Antibody Fv variants against Vibrio hangzhouensis nucleoside 2-deoxyribosyltransferase

Target, nucleoside 2-deoxyribosyltransferase: MEQVIYIVGSFSNLSKMNSVYSSFLKSGISALISEPNQGSGVDGCLERIRRSDIVYVLNYDGYVGKSVALDIGYALALEKQVYSLEPVVDPNVSHLIAGVVSPEGLIKTLKEGGTSHHIAQVNA

Starting Fv: VH: EVQLQESGAELMKPGASVKISCKATGYTFKSLILEWIKQRPGHSLEWIGEILVGFGLTYYNEKVKGKVTFTADASSNTAYMQLSSLTSEDSAVYYCARGKNPMAYWGQGTTLTVSS VL: DIELTQSPATLSVTPGDSVSLSCRASQSLNLALHWYQQKSHESPRLLIKYALNRHSGIPSRFSGSGSGTDFTLSINSVETEDFGVYFCQQFFDFPFTFGGGTKLDIK

Predicted starting complex, target first:
């Protein structure tokens, strides 16, 4: 079955996030992304989580804000796996992340058989 | 392979209620997210809403609030959409589709005709 | 709600012609657009996902291009089985919405 990745992060990094989004799509991997001009706000983000299999947090510099923390909590409640680009700085959140993986590493894992293989990462 | 089989055509009178079924095979039913789509003759497709079968969660387009109810029966691998207080504007073909993005798996459609 | 405007409404062609179908969004969608084909009395069939990517099993004569607000479905050398109605669908934001469709007719 095809995996769907939901890409989330701070809109201050939107250009970088769009680049990652495009790389997933060009690799043939289905992906969703949050953008500031989505009028459904938080409800739209929650809907995108519901239709995804994996939430991928682009936490440049390790930062996770309030909106992304809400997304993580919702994803975990729906038994979705959550991965991040970098180790999460906030110790209250870092233990909720299944692993740390680069976009290229995640793409490779998904093309080789999905998430049944461990993405062996430990948050610092 | 995912297959979605809908119930047969319905002819109904205004004010009645109808329940359209969508039987899913080739997929774990509890993991199913099912979309419901309306198409009136000569009109485009309209998203009605979705059901997350495993969590019993339903979400409706605001345009159909109070008109539509989604349910599911795990013992028969069947989801249902009930439409109430039928009017001629409810005459349409109704599709169920698997809610993965994109919607690559569709039922065959159920034609509902509401006439006095 | 995000509006999708498809043009032309109807396109009459001879098999072997190449065509382009337009979908314009009321706001930027990035790449969050799918294309479907619907033949008379049939369910929609997914053709192009994420504006650019052909779905599995779709002939190579179909291709998608564009991003943002302007999207194109191209069919190189139309075949008789290609006649029907084509819809674009945005999944950028909820609720999901569809364009009004372009009917591809035989001349």
């Amino acid at each position: 079955m095809e995996q769907v990745i939901y890409i989330v992060g701070s809109f201050s990094n939107l250009s970088k996030m769009n680049s990652v989004y495009s790389s997933f799509l060009k690799s043939g991997i289905s992906a969703l992304i949050s953008e500031p001009n989505q009028g459904s706000g938080v409800d739209g983000c929650l809907e995108r989580i519901r239709r995804s299999d994996i939430v991928y947090v682009l936490n440049y510099d390790g930062y996770v804000g309030k909106s992304v923390a809400l997304d993580i909590g919702y994803a975990l409640a729906l038994e979705k796996q959550v991965y991040s680009l970098e180790p999460v700085v906030d110790p209250n959140v870092s233990h909720l992340i299944a692993g740390v993986v680069s976009p290229e590493g995640l793409i490779k894992t998904l093309k080789e058989g999905g998430t049944s293989h461990h993405i062996a990462q430990v948050n610092a | 392979e995912v297959q979605l089989q809908e119930s047969g055509a319905e002819l109904m009178k205004p004010g009645a209620s109808v329940k359209i079924s969508c039987k899913a095979t080739g997929y774990t039913f509890k993991s199913l997210i099912l979309e419901w789509i309306k198409q009136r003759p000569g009109h485009s497709l309209e998203w009605i809403g979705e059901i997350l079968v495993g969590f019993g969660l339903t979400y409706y387009n605001e345009k159909v609030k109070g008109k539509v109810t989604f349910t599911a029966d795990a013992s028969s691998n069947t989801a249902y959409m009930q439409l109430s207080s039928l009017t001629s504007e409810d005459s349409a073909v109704y599709y169920c589709a698997r809610g993965k993005n994109p919607m690559a798996y569709w039922g065959q459609g159920t034609t509902l005709t509401v006439s006095s | 709600d995000i509006e999708l405007t498809q043009s032309p409404a109807t396109l009459s062609v001879t098999p072997g012609d190449s065509v382009s179908l337009s979908c314009r969004a009321s706001q930027s969608l990035n790449l969050a657009l799918h294309w479907y084909q619907q033949k008379s009395h049939e369910s929609p069939r997914l053709l192009i996902k994420y504006a650019l990517n052909r779905h599995s099993g779709i002939p190579s004569r179909f291709s998608g291009s564009g991003s943002g607000t302007d999207f194109t479905l191209s069919i190189n050398s139309v075949e008789t089985e290609d006649f029907g109605v084509y819809f674009c669908q945005q999944f950028f934001d909820f609720p999901f919405t569809f364009g009004g469709g372009t009917k591809l007719d035989i001349k």

The site centred on a charged helical patch of the target, E47, R48, R50 and R51, together with the N37–S40 loop and a more hydrophobic surface around Y21 and L25. Binder residues are marked HC (heavy chain) or LC (light chain), unmarked residues are the target's, and numbering is sequential along each chain. All structures and binding effects here were predicted by a model, not measured in experiments.

The first variant was LC Q27H/N30F/N53D, and predicted binding fell far below that of the start. The original amides had hydrogen-bonded to the target: LC Q27 to the N37 backbone, LC N30 to N18 and E35, and LC N53 to the L25 backbone. The variant could not be placed reliably on the target, and no single substitution could be blamed.

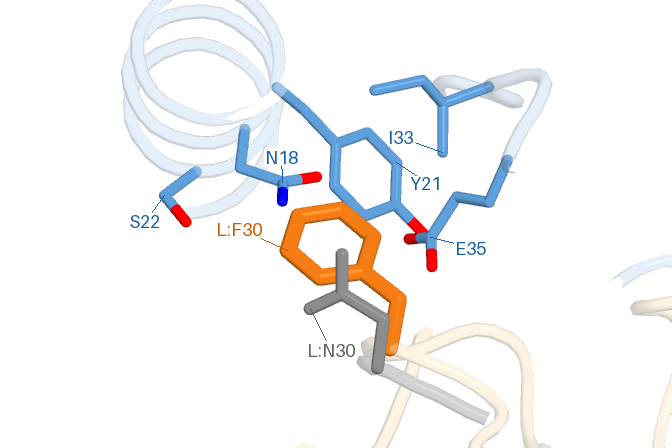
LC N30F overlaid on the earlier pose near N18, Y21 and E35, with the old side chain gray, the new one orange and target residues blue. In every panel, a dashed line is a polar contact in that particular model; the discussion ignores those that don't recur across predictions.

After LC D93F, the modelled interface was far less stable. In CDR-L3, LC D93 had formed a salt bridge with R48 and hydrogen bonds to S40 and the G39–S40 backbone. A phenyl ring can make none of these, which probably explains why no dependable binding mode emerged.

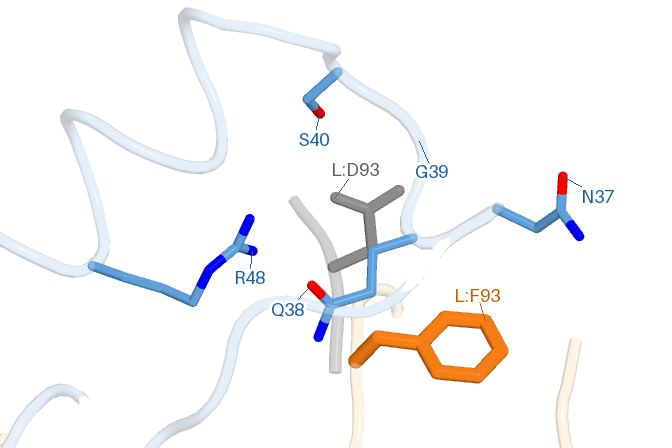
LC D93F beside the N37–S40 loop and R48.

HC L52M/LC Y50M/LC F92N seemed to hurt predicted binding badly. HC L52 had rested against R50, LC Y50 against L25 and S30, and LC F92 against E35, N37 and Q38. Removing two aromatic rings may have cost packing, but the resulting complex was too uncertain to show it.

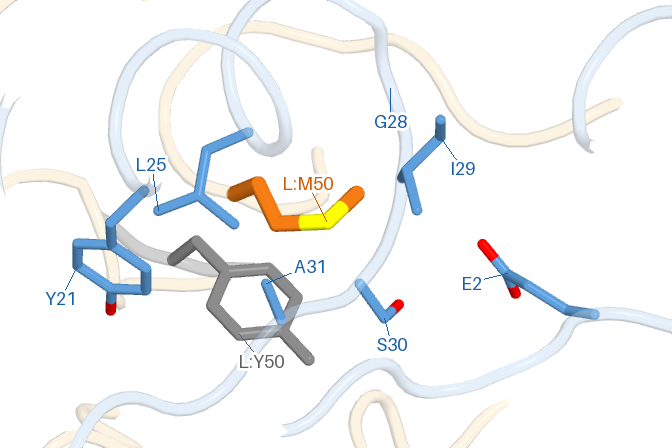
LC Y50M near Y21, L25 and S30.

Computed binding after HC E50Q was sharply reduced. HC E50 had made salt bridges with both R50 and R51, although it lay near the like-charged E47. Glutamine kept the shape without the charge, and the Fv found no convincing position, suggesting that the attraction had outweighed the repulsion.

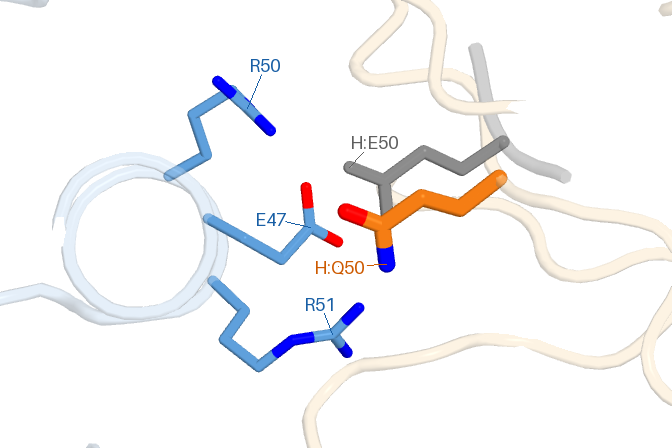
HC E50Q overlaid on the earlier pose, with E47, R50 and R51.

The interface after LC Y50E was predicted to be about as stable as before. Like the tyrosine, the glutamate in CDR-L2 lay against L25 and S30 and hydrogen-bonded to S30, so the ring appeared dispensable. The starting Fv remained the best design so far.

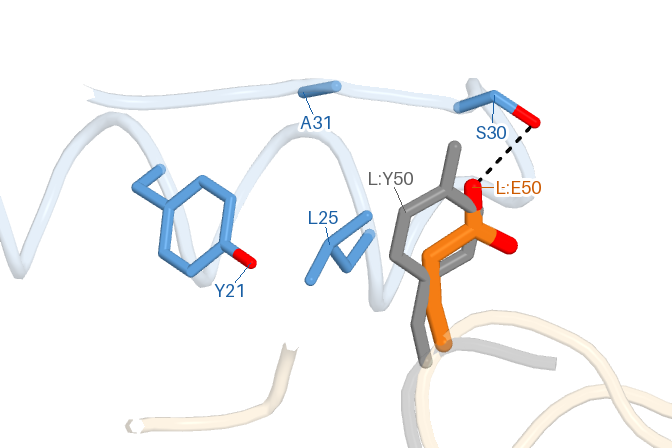
LC Y50E with Y21, L25, S30 and A31.

LC F94G looked very damaging to predicted binding. The phenylalanine had covered G44, E47 and R51, whereas glycine only grazed S40. Deleting the side chain presumably left a gap against the helix and may also have loosened CDR-L3.

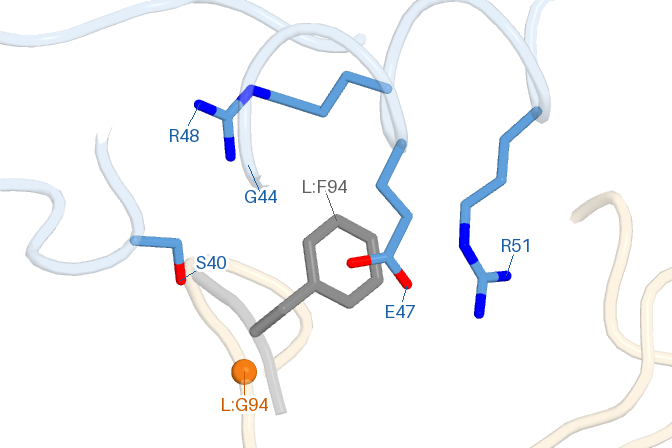
LC F94G with S40, G44, E47 and R51.

Expected binding after HC E50R dropped steeply, and the complex was poorly defined. The substitution put a positive charge where an acid had paired with R50 and R51. Any attraction to E47 apparently did not compensate, and, as with glutamine, the result pointed to a preference for negative charge.

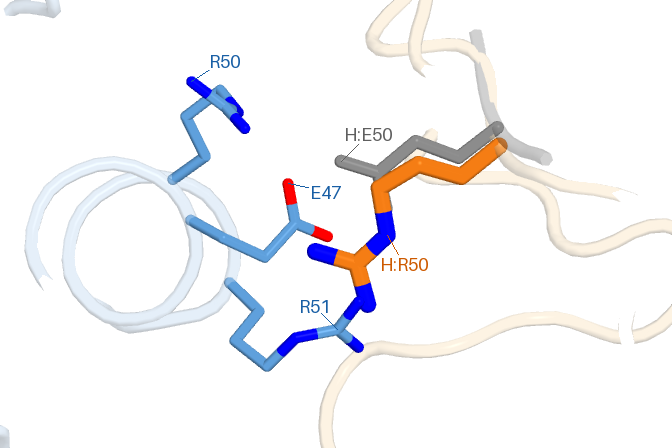
HC E50R overlaid on the earlier pose, with E47, R50 and R51.

With LC N30L, the computed interface was far more stable. In CDR-L1, leucine gave up the hydrogen bonds to N18 and E35 and instead packed against those residues and Y21. Exposed hydrogen bonds compete with water, so burying nonpolar surface beside Y21 may have been worth more. Elsewhere, HC L57 met R50, LC L31 met S22 and LC L52 met K26. R50 lost its salt bridge with HC E50 and its contact with HC Y59, and LC D93 stopped packing against S40. This became the best design so far.

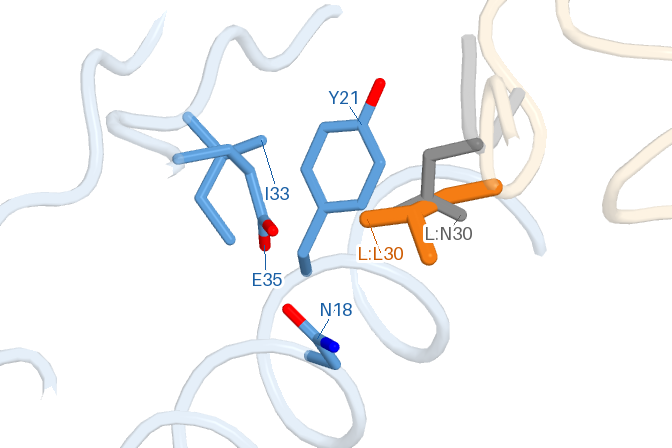
LC N30L with N18, Y21, I33 and E35.

On that background, HC K100R seemed to weaken predicted binding greatly. The CDR-H3 lysine had touched V4 and formed a salt bridge with D53. Arginine held no consistent contact, and the Fv shifted on the target. The charge was unchanged, so the broader guanidinium group may have fitted poorly.

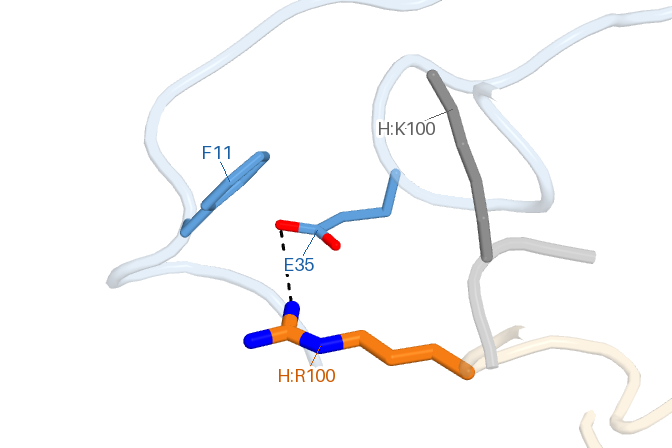
HC K100R with F11 and E35, the old binder overlaid on the new pose.

Predicted binding after HC K100D/LC S28H/LC D93Q was much reduced, with no trustworthy placement. LC S28 had only brushed N37, but HC K100 and LC D93 had paired with D53 and R48, respectively. Reversing one charge and removing the other were plausible causes, though neither was isolated.

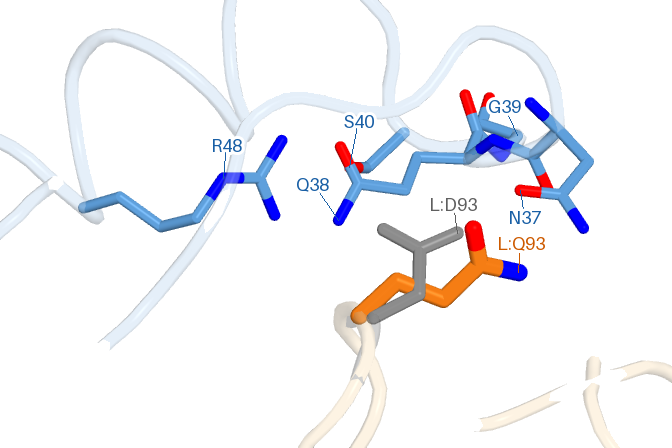
LC D93Q overlaid on the earlier pose, with the N37–S40 loop and R48.

The modelled interface after LC L31Y was less stable. Leucine had sat against S22, L25 and K26, while tyrosine traded K26 for Y21 and hydrogen-bonded to S22. Farther away, LC D93 lost its R48 salt bridge and LC F94 lost G44, so accommodating the larger ring may have disturbed CDR-L3.

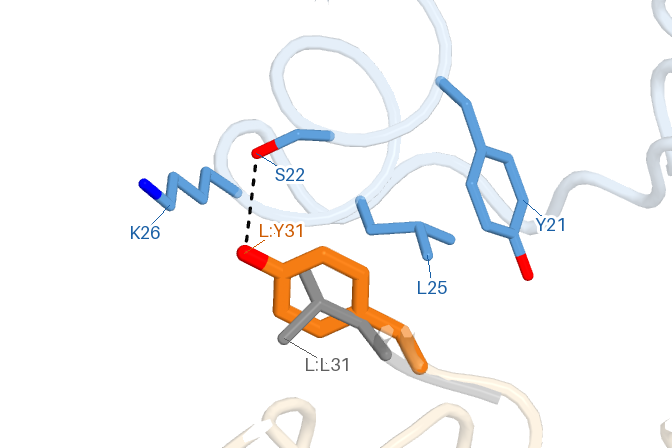
LC L31Y with Y21, S22, L25 and K26.

HC N101H/LC Y50W/LC F92L appeared to cost a great deal of computed binding. HC N101 had scarcely reached E2, LC Y50 had hydrogen-bonded to E2 and lain along L25 and G28–S30, and LC F92 had covered E35, N37 and Q38. Without a reliable structure, the contacts could not explain the loss.

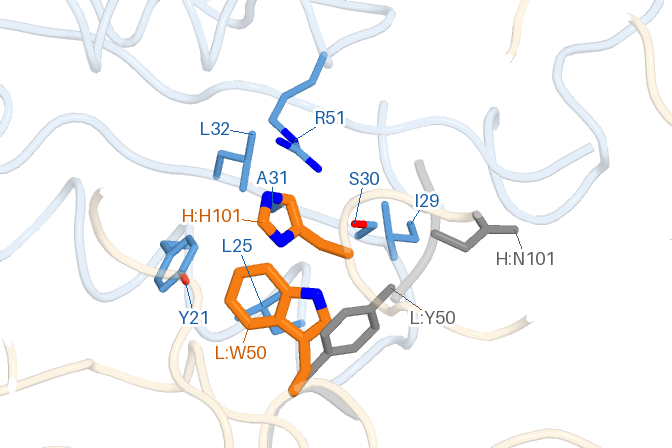
LC Y50W and HC N101H overlaid on the earlier pose, with L25, S30, L32 and R51.

Binding after LC F92S was predicted to be far weaker. Serine kept the backbone hydrogen bond to Q38 and added one to R48, but the ring's packing against E35, N37 and Q38 disappeared, and LC F94 lost G44. Side-chain bulk seemed to provide something that backbone bonds could not replace.

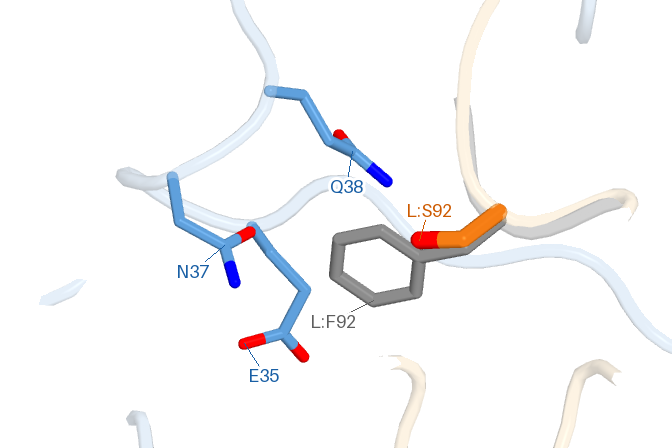
LC F92S with E35, N37 and Q38.

LC D93G left the predicted interface far less stable and its geometry unresolved. Glycine removed the carboxylate that had engaged G39, S40 and R48. Since both a large and a minimal replacement fared poorly, the aspartate's polar contacts probably mattered more than size.

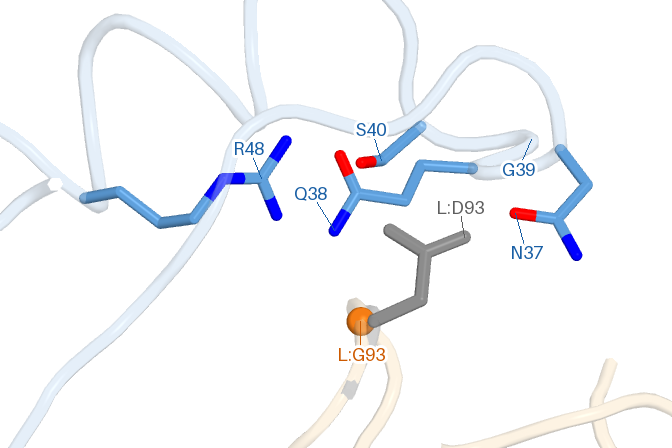
LC D93G overlaid on the earlier pose, with G39, S40 and R48.

LC F94L seemed to help predicted binding. Leucine packed against G44 and E47 as phenylalanine had, preserving the cover that glycine had lacked. Those local contacts did not explain the gain, which may have come from a wider adjustment. HC K30 gained a salt bridge with E79 and HC I33 reached R50, although HC E35 approached the like-charged E47 and light-chain packing against N18, S22 and K26 was lost. LC N30L/F94L became the best design so far.

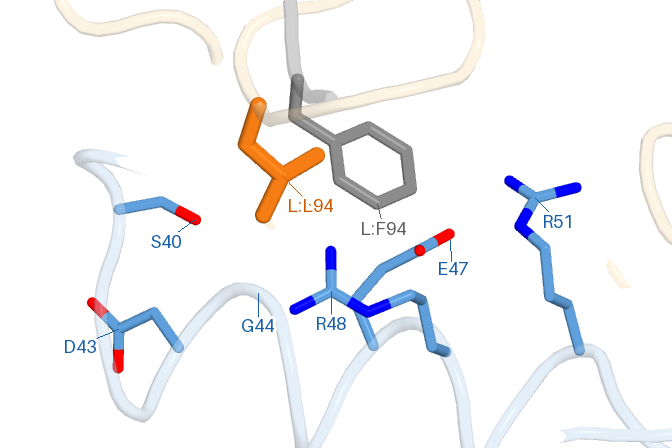
LC F94L with S40, D43, G44 and E47.

HC K100R was tried again on this design, and computed binding was greatly reduced. The lysine had still been paired with D53, and with arginine no credible arrangement emerged. On both backgrounds, positive charge alone appeared insufficient.

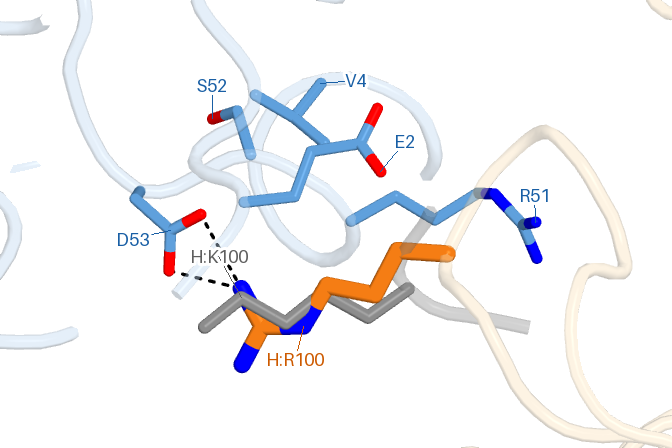
HC K100R with E2, V4 and D53.

The interface after HC I33H/LC A32G/LC F91M was predicted to be more stable. HC H33 kept the isoleucine's packing against R50 and R51, and LC G32, like the alanine, hardly touched Y21. LC F91 had by then lacked a consistent contact, whereas LC M91 packed against R51 and hydrogen-bonded to it through the binder backbone. LC L94 also reached S40 and D43. In exchange, R51 lost its salt bridges with HC E35 and HC E50 and its hydrogen bond to the HC G99 backbone. Flexible methionine may have accommodated R51 better, but the credit could not be divided, and all three substitutions were kept.

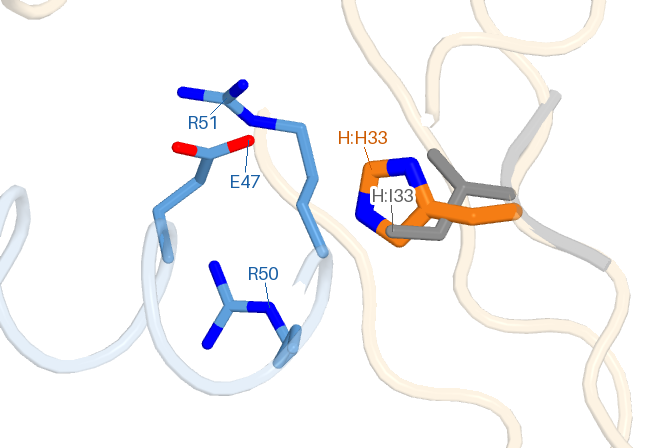
HC I33H with E47, R50 and R51.

The best design overall carried HC I33H and LC N30L/A32G/F91M/F94L. Its interface was modelled with confidence, and its predicted binding was far better than that of the start.

Final Fv: VH: EVQLQESGAELMKPGASVKISCKATGYTFKSLHLEWIKQRPGHSLEWIGEILVGFGLTYYNEKVKGKVTFTADASSNTAYMQLSSLTSEDSAVYYCARGKNPMAYWGQGTTLTVSS VL: DIELTQSPATLSVTPGDSVSLSCRASQSLLLGLHWYQQKSHESPRLLIKYALNRHSGIPSRFSGSGSGTDFTLSINSVETEDFGVYFCQQMFDLPFTFGGGTKLDIK

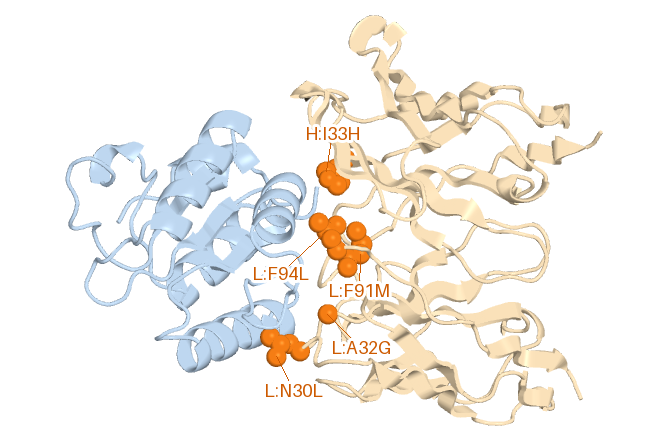
The whole final complex, with the target pale blue, the binder pale orange and side chains that differ from the start as orange spheres.

The predictions favored a binder anchored by CDR-L3, with a phenyl ring at LC 92 against E35, N37 and Q38, aspartate at LC 93 hydrogen-bonded to G39 and S40, and leucine at LC 94 against G44 and E47. They also favored leucines at LC 30 and LC 31 on the Y21–L25 surface, and lysine at HC 100 opposite D53. Glutamate was preferred at HC 50, though it was tested only in the starting design and its salt bridges were absent from the final one. HC H33, LC G32 and LC M91 were supported only as a set, while LC 50 tolerated glutamate. The changes to avoid were small side chains at LC 92 or LC 94, loss of the aspartate at LC 93, tyrosine at LC 31, a neutral or positive residue at HC 50, and even the conservative arginine at HC 100.